Interviewer: The starting design is a nanobody against a GAF domain-containing protein from Lysobacter oculi.

Target: MAIERHVLGNDVAADTGSVVDVAARIAGLEEALRRDVESVSRIAAVPAILEAMARSTGMRFGAVARVTEARWTACAVYDDVAFGLLPGQDLVLETTICNEIRQNGQMVAFDDARSSETFRDHPTPARYGFRSYISIPISRPDGTFFGTLCAIDPEPARLDAATLAALRSFAELIGRELGNEEEAGAPA

Starting design: QVQLVETGGGLVQAGGSLRLSCAASGRTSNILRMAWFRQAPGTEREFVALITVKGVPIYADSVKGRFVISRDNDKNMAYLQMNSLKSEDTAIYYCGAQVKTISLKIDEESEYDYWGQGTQVTVSS

Computed backbone of the complex, before any changes:
Amino acid sequence: MAIERHVLGNDVAADTGSVVDVAARIAGLEEALRRDVESVSRIAAVPAILEAMARSTGMRFGAVARVTEARWTACAVYDDVAFGLLPGQDLVLETTICNEIRQNGQMVAFDDARSSETFRDHPTPARYGFRSYISIPISRPDGTFFGTLCAIDPEPARLDAATLAALRSFAELIGRELGNEEEAGAPA
Amino acid sequence: QVQLVETGGGLVQAGGSLRLSCAASGRTSNILRMAWFRQAPGTEREFVALITVKGVPIYADSVKGRFVISRDNDKNMAYLQMNSLKSEDTAIYYCGAQVKTISLKIDEESEYDYWGQGTQVTVSS
């Protein structure tokens, strides 16, 4: 059995991402996923939320991700550490903690993977090279799971309860705005 | 293809200062991070500092407060200002460049795609 080398995702890893390149990538997504990514892009608060999360936590990569049974897709990113993930790009779903969150609905946050009994041996921090982590479920107004508001950093964070509560409120706001954007974006 | 050339190494007294430069040429628009690693005899290369294309620095704990990394994107240069040098800083210093995406394994030698030939720094007592 020959292994075919024409998987499109392998060639995209070197993409430096202009606005035109990102738009073309999003336009090329399957219809349902494209609509979800575009819905997030129309929520005016998302860039400000991602920046506020970075400022309050010191964590230099943040994203809103669509997480399904099949894919983890970035919808919006803040990247001040050159992680290199762009809107419309995927992480391998099974390698993400967000896939676990999709299944159980529970947020995950830790200051340092190396100090966490649960996560120091978990393969995901080692795979991506992060020590600090946040991922908070985003649900639509009808209660269905959409994805996550998440952040990573190669250095530890100091995440207190007040910061996490504020970030949960941001995730709730994004969920409400998804309902609004999905109604506004429905075909006429 | 990226080529990296380090300059600025030499002999310096403990407590002194030295500035290393790394010049990048070739397809430099794809560089995400430039980093300094160092290698003393009989050891593996160890991470010293990096700077991202946006100018965000990250340092190893052993050099924080003593070393300052900077870059000039127009000249495709990275600089390492080394102050308060100790004999433990004696090593060959290598400049590395990372072009791969979707990784924060910043202190691992294997995550850097291109390397210079190194410059010797010797700190005498």

How does it sit?

Designer: Mainly on target loops. In CDR3, binder I102 lies against target F83 and L85, while L104 nestles among V81, F83, G129 and I152 to P154. CDR1 and CDR2 meet the target's D79 to A82 stretch, and framework K64 forms a salt bridge with target E155. Numbering is sequential along each chain, not an antibody scheme. All structures and binding effects here are computed, not measured. Each design is compared with the template, the best so far.

Interviewer: Binder K54 hydrogen-bonds to target D79's backbone and touches D80, while I102 covers F83 and L85. Would K54Y/I102W strengthen the grip?

Designer: No, the predicted grip is far weaker. The pose shifts, and although W102 reaches target Q89, Y54 loses the hydrogen bond. Removing a positive charge beside two aspartates may be costly, though either replacement could be responsible.

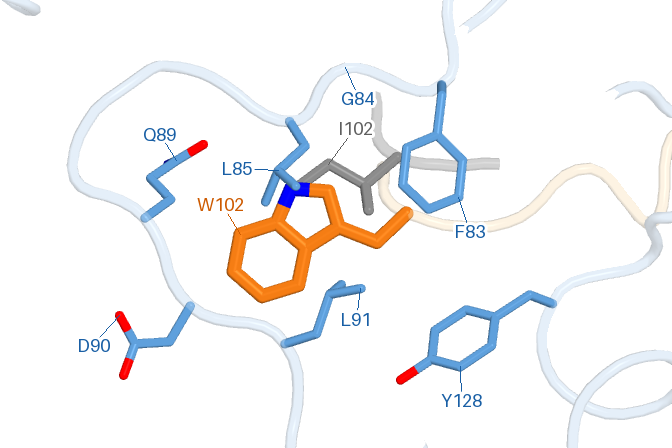
I102W near target F83, L85 and Q89, with the old side chain gray, the new one orange and the target blue. Throughout, dashed lines are the polar contacts of just the one model drawn; the discussion ignores those that don't recur across predictions.

Interviewer: Binder V56 rests on target D80, and L104 fills its largely hydrophobic pocket. Does V56N/L104I weaken or strengthen the association?

Designer: It greatly weakens the predicted association, leaving no reliable pose. Asparagine adds polarity and isoleucine moves a branch toward the backbone, but this pair cannot separate their effects.

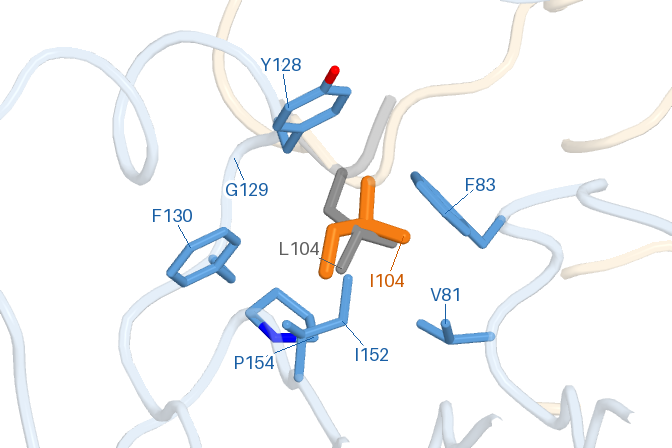
L104I among target V81, F83, I152 and P154.

Interviewer: Binder T101 touches target G84, and S103 grazes A82, F83 and Y128. Good or bad for binding: T101G/S103P?

Designer: Very bad, as modelled, with no dependable placement. Glycine loosens a backbone and proline restricts it, so together they may distort CDR3.

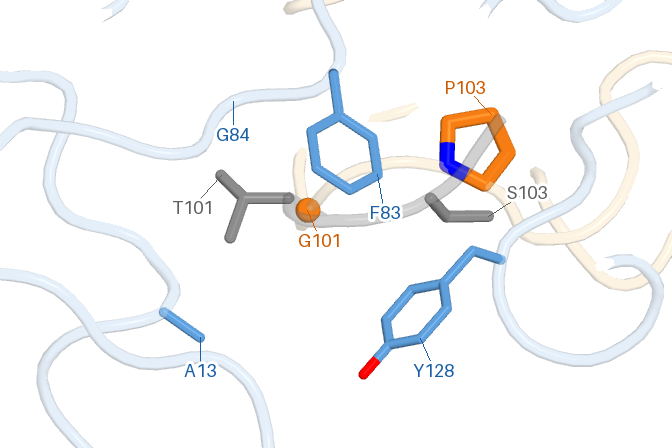
Overlay of T101G/S103P near target F83, G84 and Y128.

Interviewer: Binder I102 and L104 both contact target F83. With I102V/L104S, does the binder become less sticky?

Designer: Yes, it is expected to be far less sticky, and its position is uncertain. Both side chains shrink, and small, polar serine probably leaves the pocket underfilled.

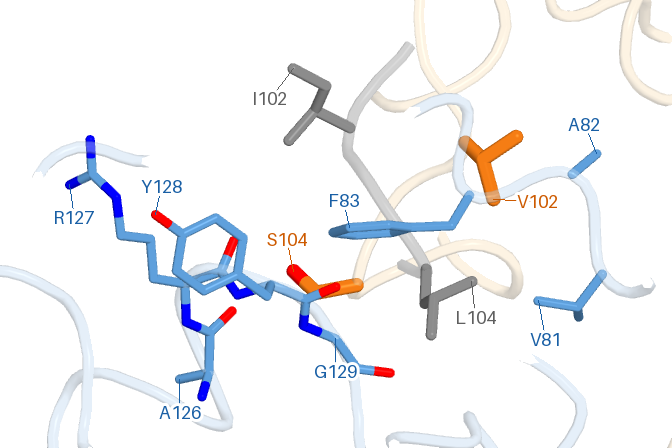
Overlay of I102V/L104S near target V81, F83 and Y128.

Interviewer: Binder N30 in CDR1 has no lasting contact, and I106 leans on target P154. Would N30L/I106L tighten binding?

Designer: No, predicted binding falls sharply, and no convincing pose emerges. The contacts don't explain so large a loss.

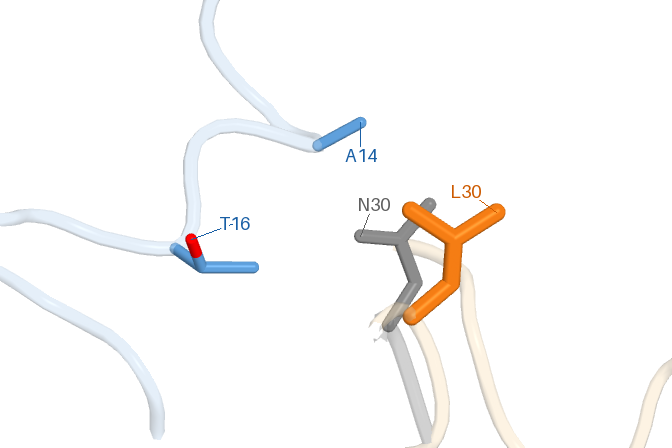
Overlay of N30L near target A14 and T16.

Interviewer: Binder T101 sits against target G84, and L104 in its pocket. Does T101N/L104H weaken or strengthen the association?

Designer: It weakens it greatly in the prediction, again without a trustworthy pose. Histidine's polar ring may suit the pocket poorly, though T101N could contribute.

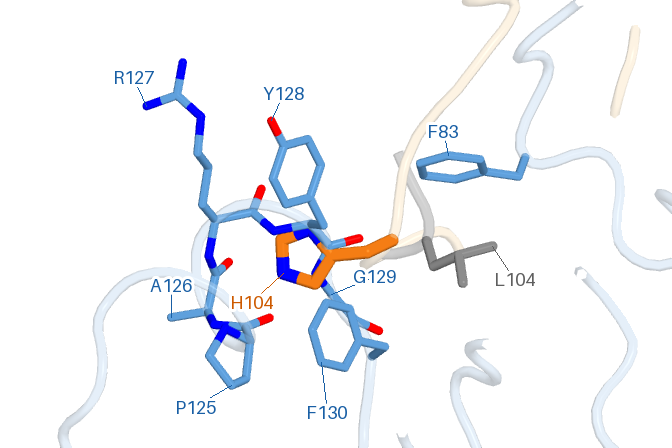
Overlay of L104H near target F83, Y128 and F130.

Interviewer: Binder I58 in CDR2 contacts target R60, and I106 contacts P154. Good or bad: I58L/I106H?

Designer: Very bad for predicted binding. The pose shifts and both contacts go, as does binder K54's hydrogen bond to target D79. New contacts with target Y128 and F130 apparently don't compensate.

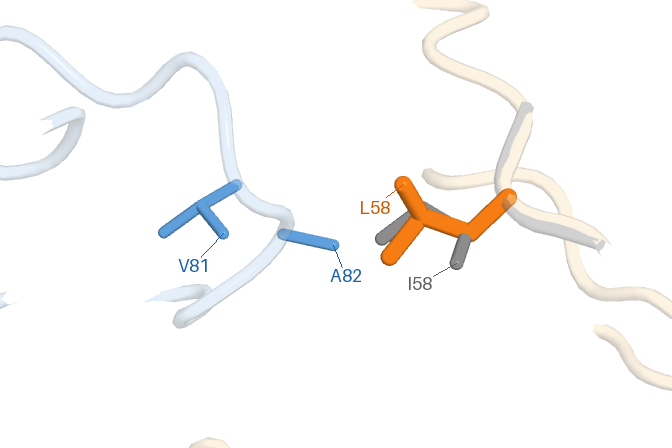
Overlay of I58L near target V81 and A82.

Interviewer: Binder I102 has a backbone hydrogen bond to target F83 besides its side-chain contacts, and K105 brushes A126 to G129. Does I102G/K105R make the binder less sticky?

Designer: No, it is predicted to be stickier, and this design becomes the template. G102 gives up the side-chain contacts but keeps the hydrogen bond, while R105 settles against target G129. Arginine's broad tip may fit that surface better, but neither replacement is tested alone.

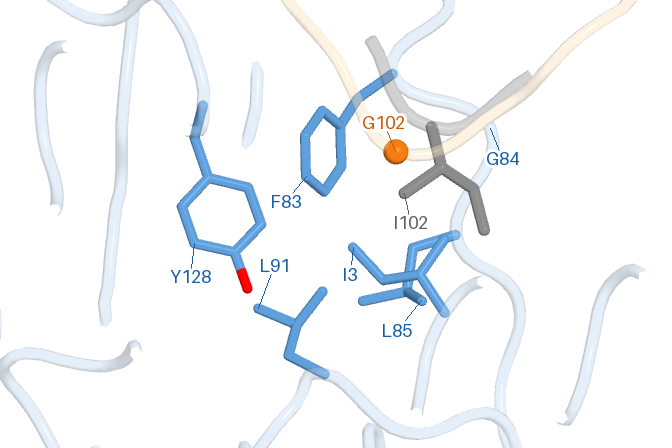
I102G near target F83, L85 and L91.

Interviewer: In this template, binder L104 occupies the pocket and R105 meets target G129. Would L104R/R105K strengthen the grip?

Designer: No, the modelled grip is much weaker, with no credible pose. Burying a charge among hydrophobic residues is probably expensive, and the G129 contact may suffer too.

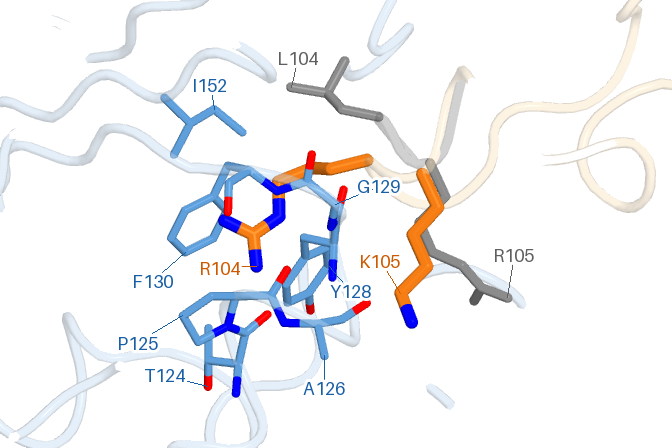
Overlay of L104R/R105K near target Y128, G129 and I152.

Interviewer: Binder S29 has no stable contact, and S103 skims target F83 and Y128. Does S29D/S103T weaken or strengthen the association?

Designer: Neither, by prediction, so the template stays. D29 remains unengaged and T103 skims the same residues, presumably too lightly to matter.

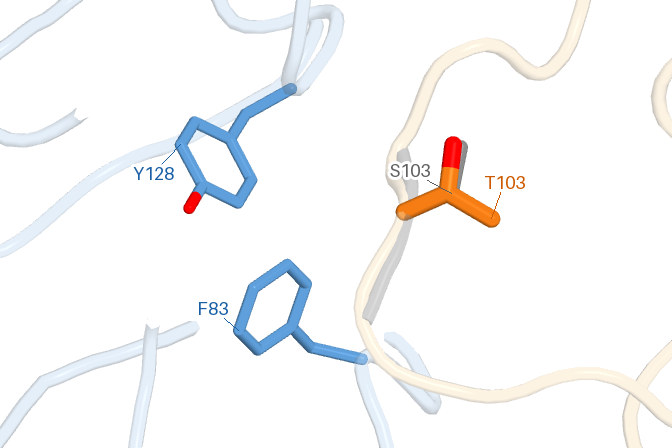
S103T near target F83 and Y128.

Interviewer: Binder S29 is free of the target, while R33 hydrogen-bonds to the backbone of V81 and A82. Good or bad: S29V/R33Q?

Designer: Very bad, as computed. The binder adopts a different pose, with V29 grazing target V19 and Q33 keeping only the A82 bond. Glutamine may lack the reach to anchor V81.

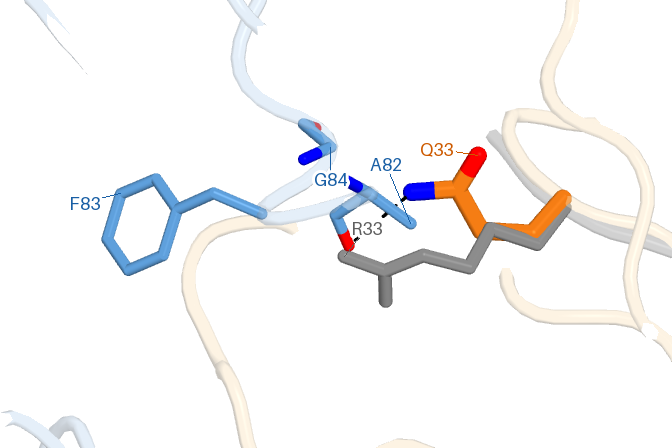
Overlay of R33Q near target A82, F83 and G84.

Interviewer: The template's K54 bonds to target D79's backbone and forms a salt bridge with D80, while G102 bonds to F83's backbone. Is K54H/G102Y less sticky?

Designer: Yes, much less, in the prediction. The pose shifts and H54 disengages. Y102 gains contacts, including target L91 and a hydrogen bond to Q89, but loses the backbone bond. Both aromatic replacements of K54 accompany large losses, suggesting its charge and reach matter.

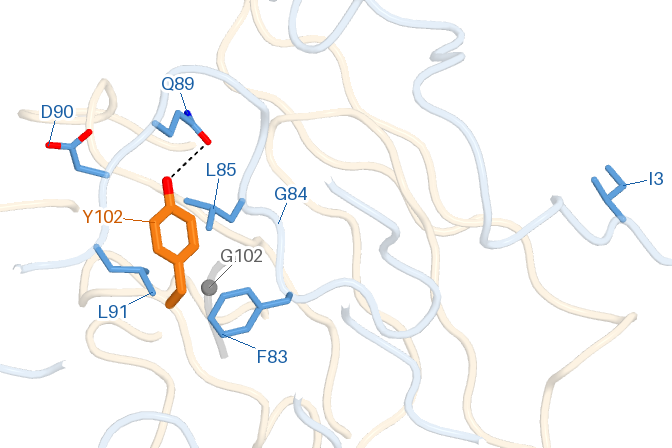
G102Y near target F83, L85, Q89 and L91.

Interviewer: Binder I58 touches target R60, and G102 holds F83 through its backbone. Would I58L/G102S strengthen the grip?

Designer: No, it is expected to weaken greatly. The pose shifts, S102 loses the backbone bond, and CDR2 loses contacts with target R60, D79, D80 and V81. Both I58L designs shift, so isoleucine's shape may help seat this loop.

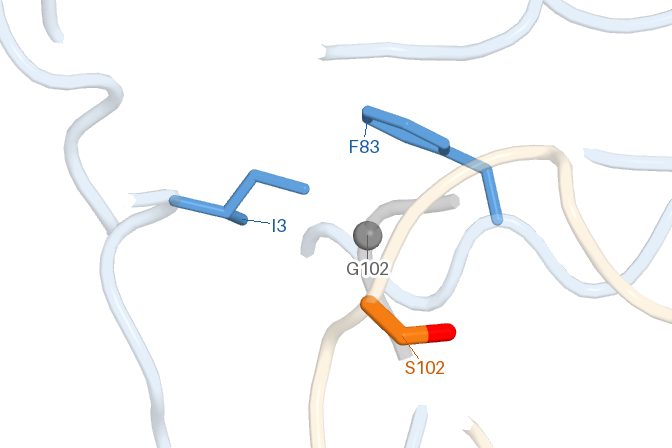
G102S near target I3 and F83.

Interviewer: Binder L32 only brushes target A82, and I58 lies on R60. Does L32F/I58R weaken or strengthen the association?

Designer: It weakens the predicted association a great deal. In a shifted pose, F32 reaches target Q89 and R58 bonds to D80's backbone, but binder R33 and T52 let go of V81. Arginine at 58 may be repelled by target R60.

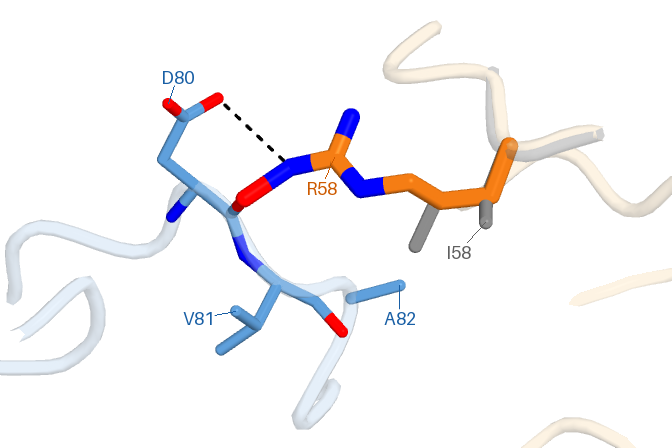
Overlay of I58R near target D80, V81 and A82.

Interviewer: Binder S103 lightly meets target F83 and Y128, and L104 sits in the pocket. Good or bad: S103R/L104Q?

Designer: Bad, as modelled. In a different pose, R103 hardly engages, and Q104 moves toward target L85 and L91, bonding to G84's backbone. Its amide plausibly prefers a hydrogen-bond partner to the greasy pocket.

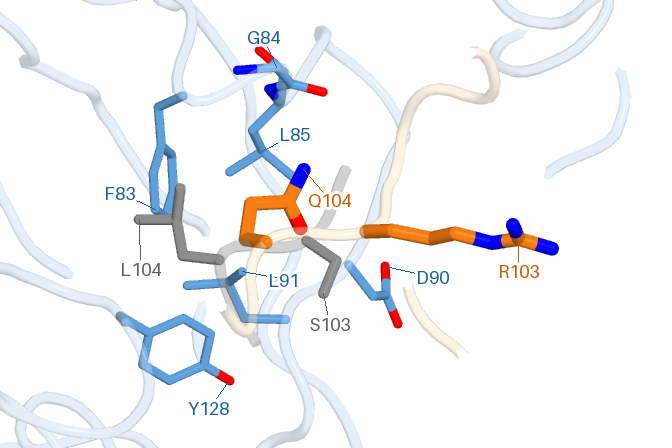
Overlay of S103R/L104Q near target F83, G84, L85 and L91.

Interviewer: Binder G102 offers only its backbone bond to target F83, and L104 fills the pocket while bonding to Y128's backbone. Is G102Y/L104I less sticky?

Designer: No, it is predicted to be stickier and becomes the template. Both backbone bonds survive. Y102 spreads over target F83, G84, L85, L91 and Y128 and hydrogen-bonds to Q89, while I104 adds F130. Binder R105 gains a bond to target A126's backbone, though R33 releases A82 and K64 loses its salt bridge. Fuller hydrophobic coverage probably outweighs those losses. Each replacement fared badly earlier, which casts suspicion on the partners there, K54H and V56N.

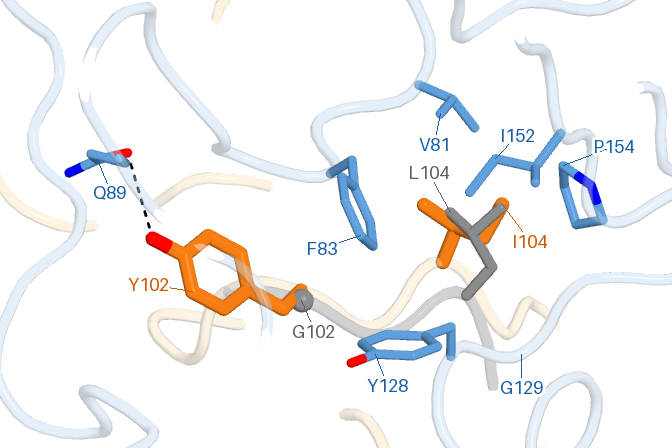
G102Y/L104I among target F83, Q89, Y128 and I152.

Interviewer: Which design is best overall?

Designer: That one, I102Y/L104I/K105R relative to the start, with far better predicted binding and a confidently modelled interface.

Final design: QVQLVETGGGLVQAGGSLRLSCAASGRTSNILRMAWFRQAPGTEREFVALITVKGVPIYADSVKGRFVISRDNDKNMAYLQMNSLKSEDTAIYYCGAQVKTYSIRIDEESEYDYWGQGTQVTVSS

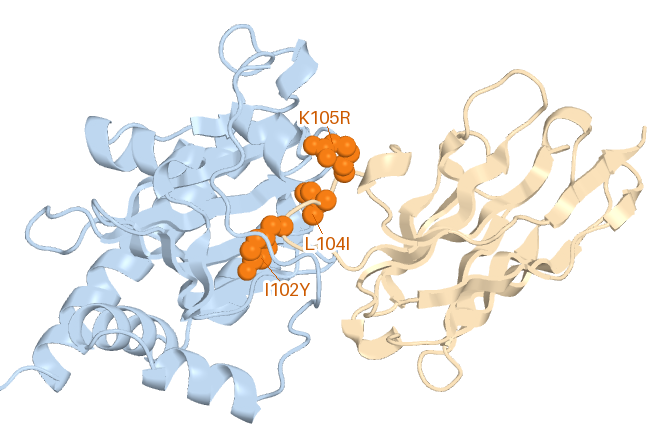
The final complex, with the target pale blue, the binder pale orange and the changed side chains as orange spheres.

Interviewer: What does this target want from a binder?

Designer: The predictions favor a CDR3 that bonds backbone to backbone with target F83 and Y128. Binder position 104 suits leucine or isoleucine, filling the pocket by V81, F83 and I152. Position 102 can manage with glycine, but the best design has tyrosine, whose ring covers hydrophobic surface and whose hydroxyl can reach Q89. Arginine at 105 and isoleucine at 106 line the edge.

They also favor keeping binder R33 and T52 on target V81, and K54 beside the acidic D79 and D80. Avoid polar or charged residues at 104 and aromatics at 54, and be wary of disturbing V56, I58 or T101. Extra contacts do not appear to pay when the pose moves. Since all replacements come in pairs, these preferences remain inferences.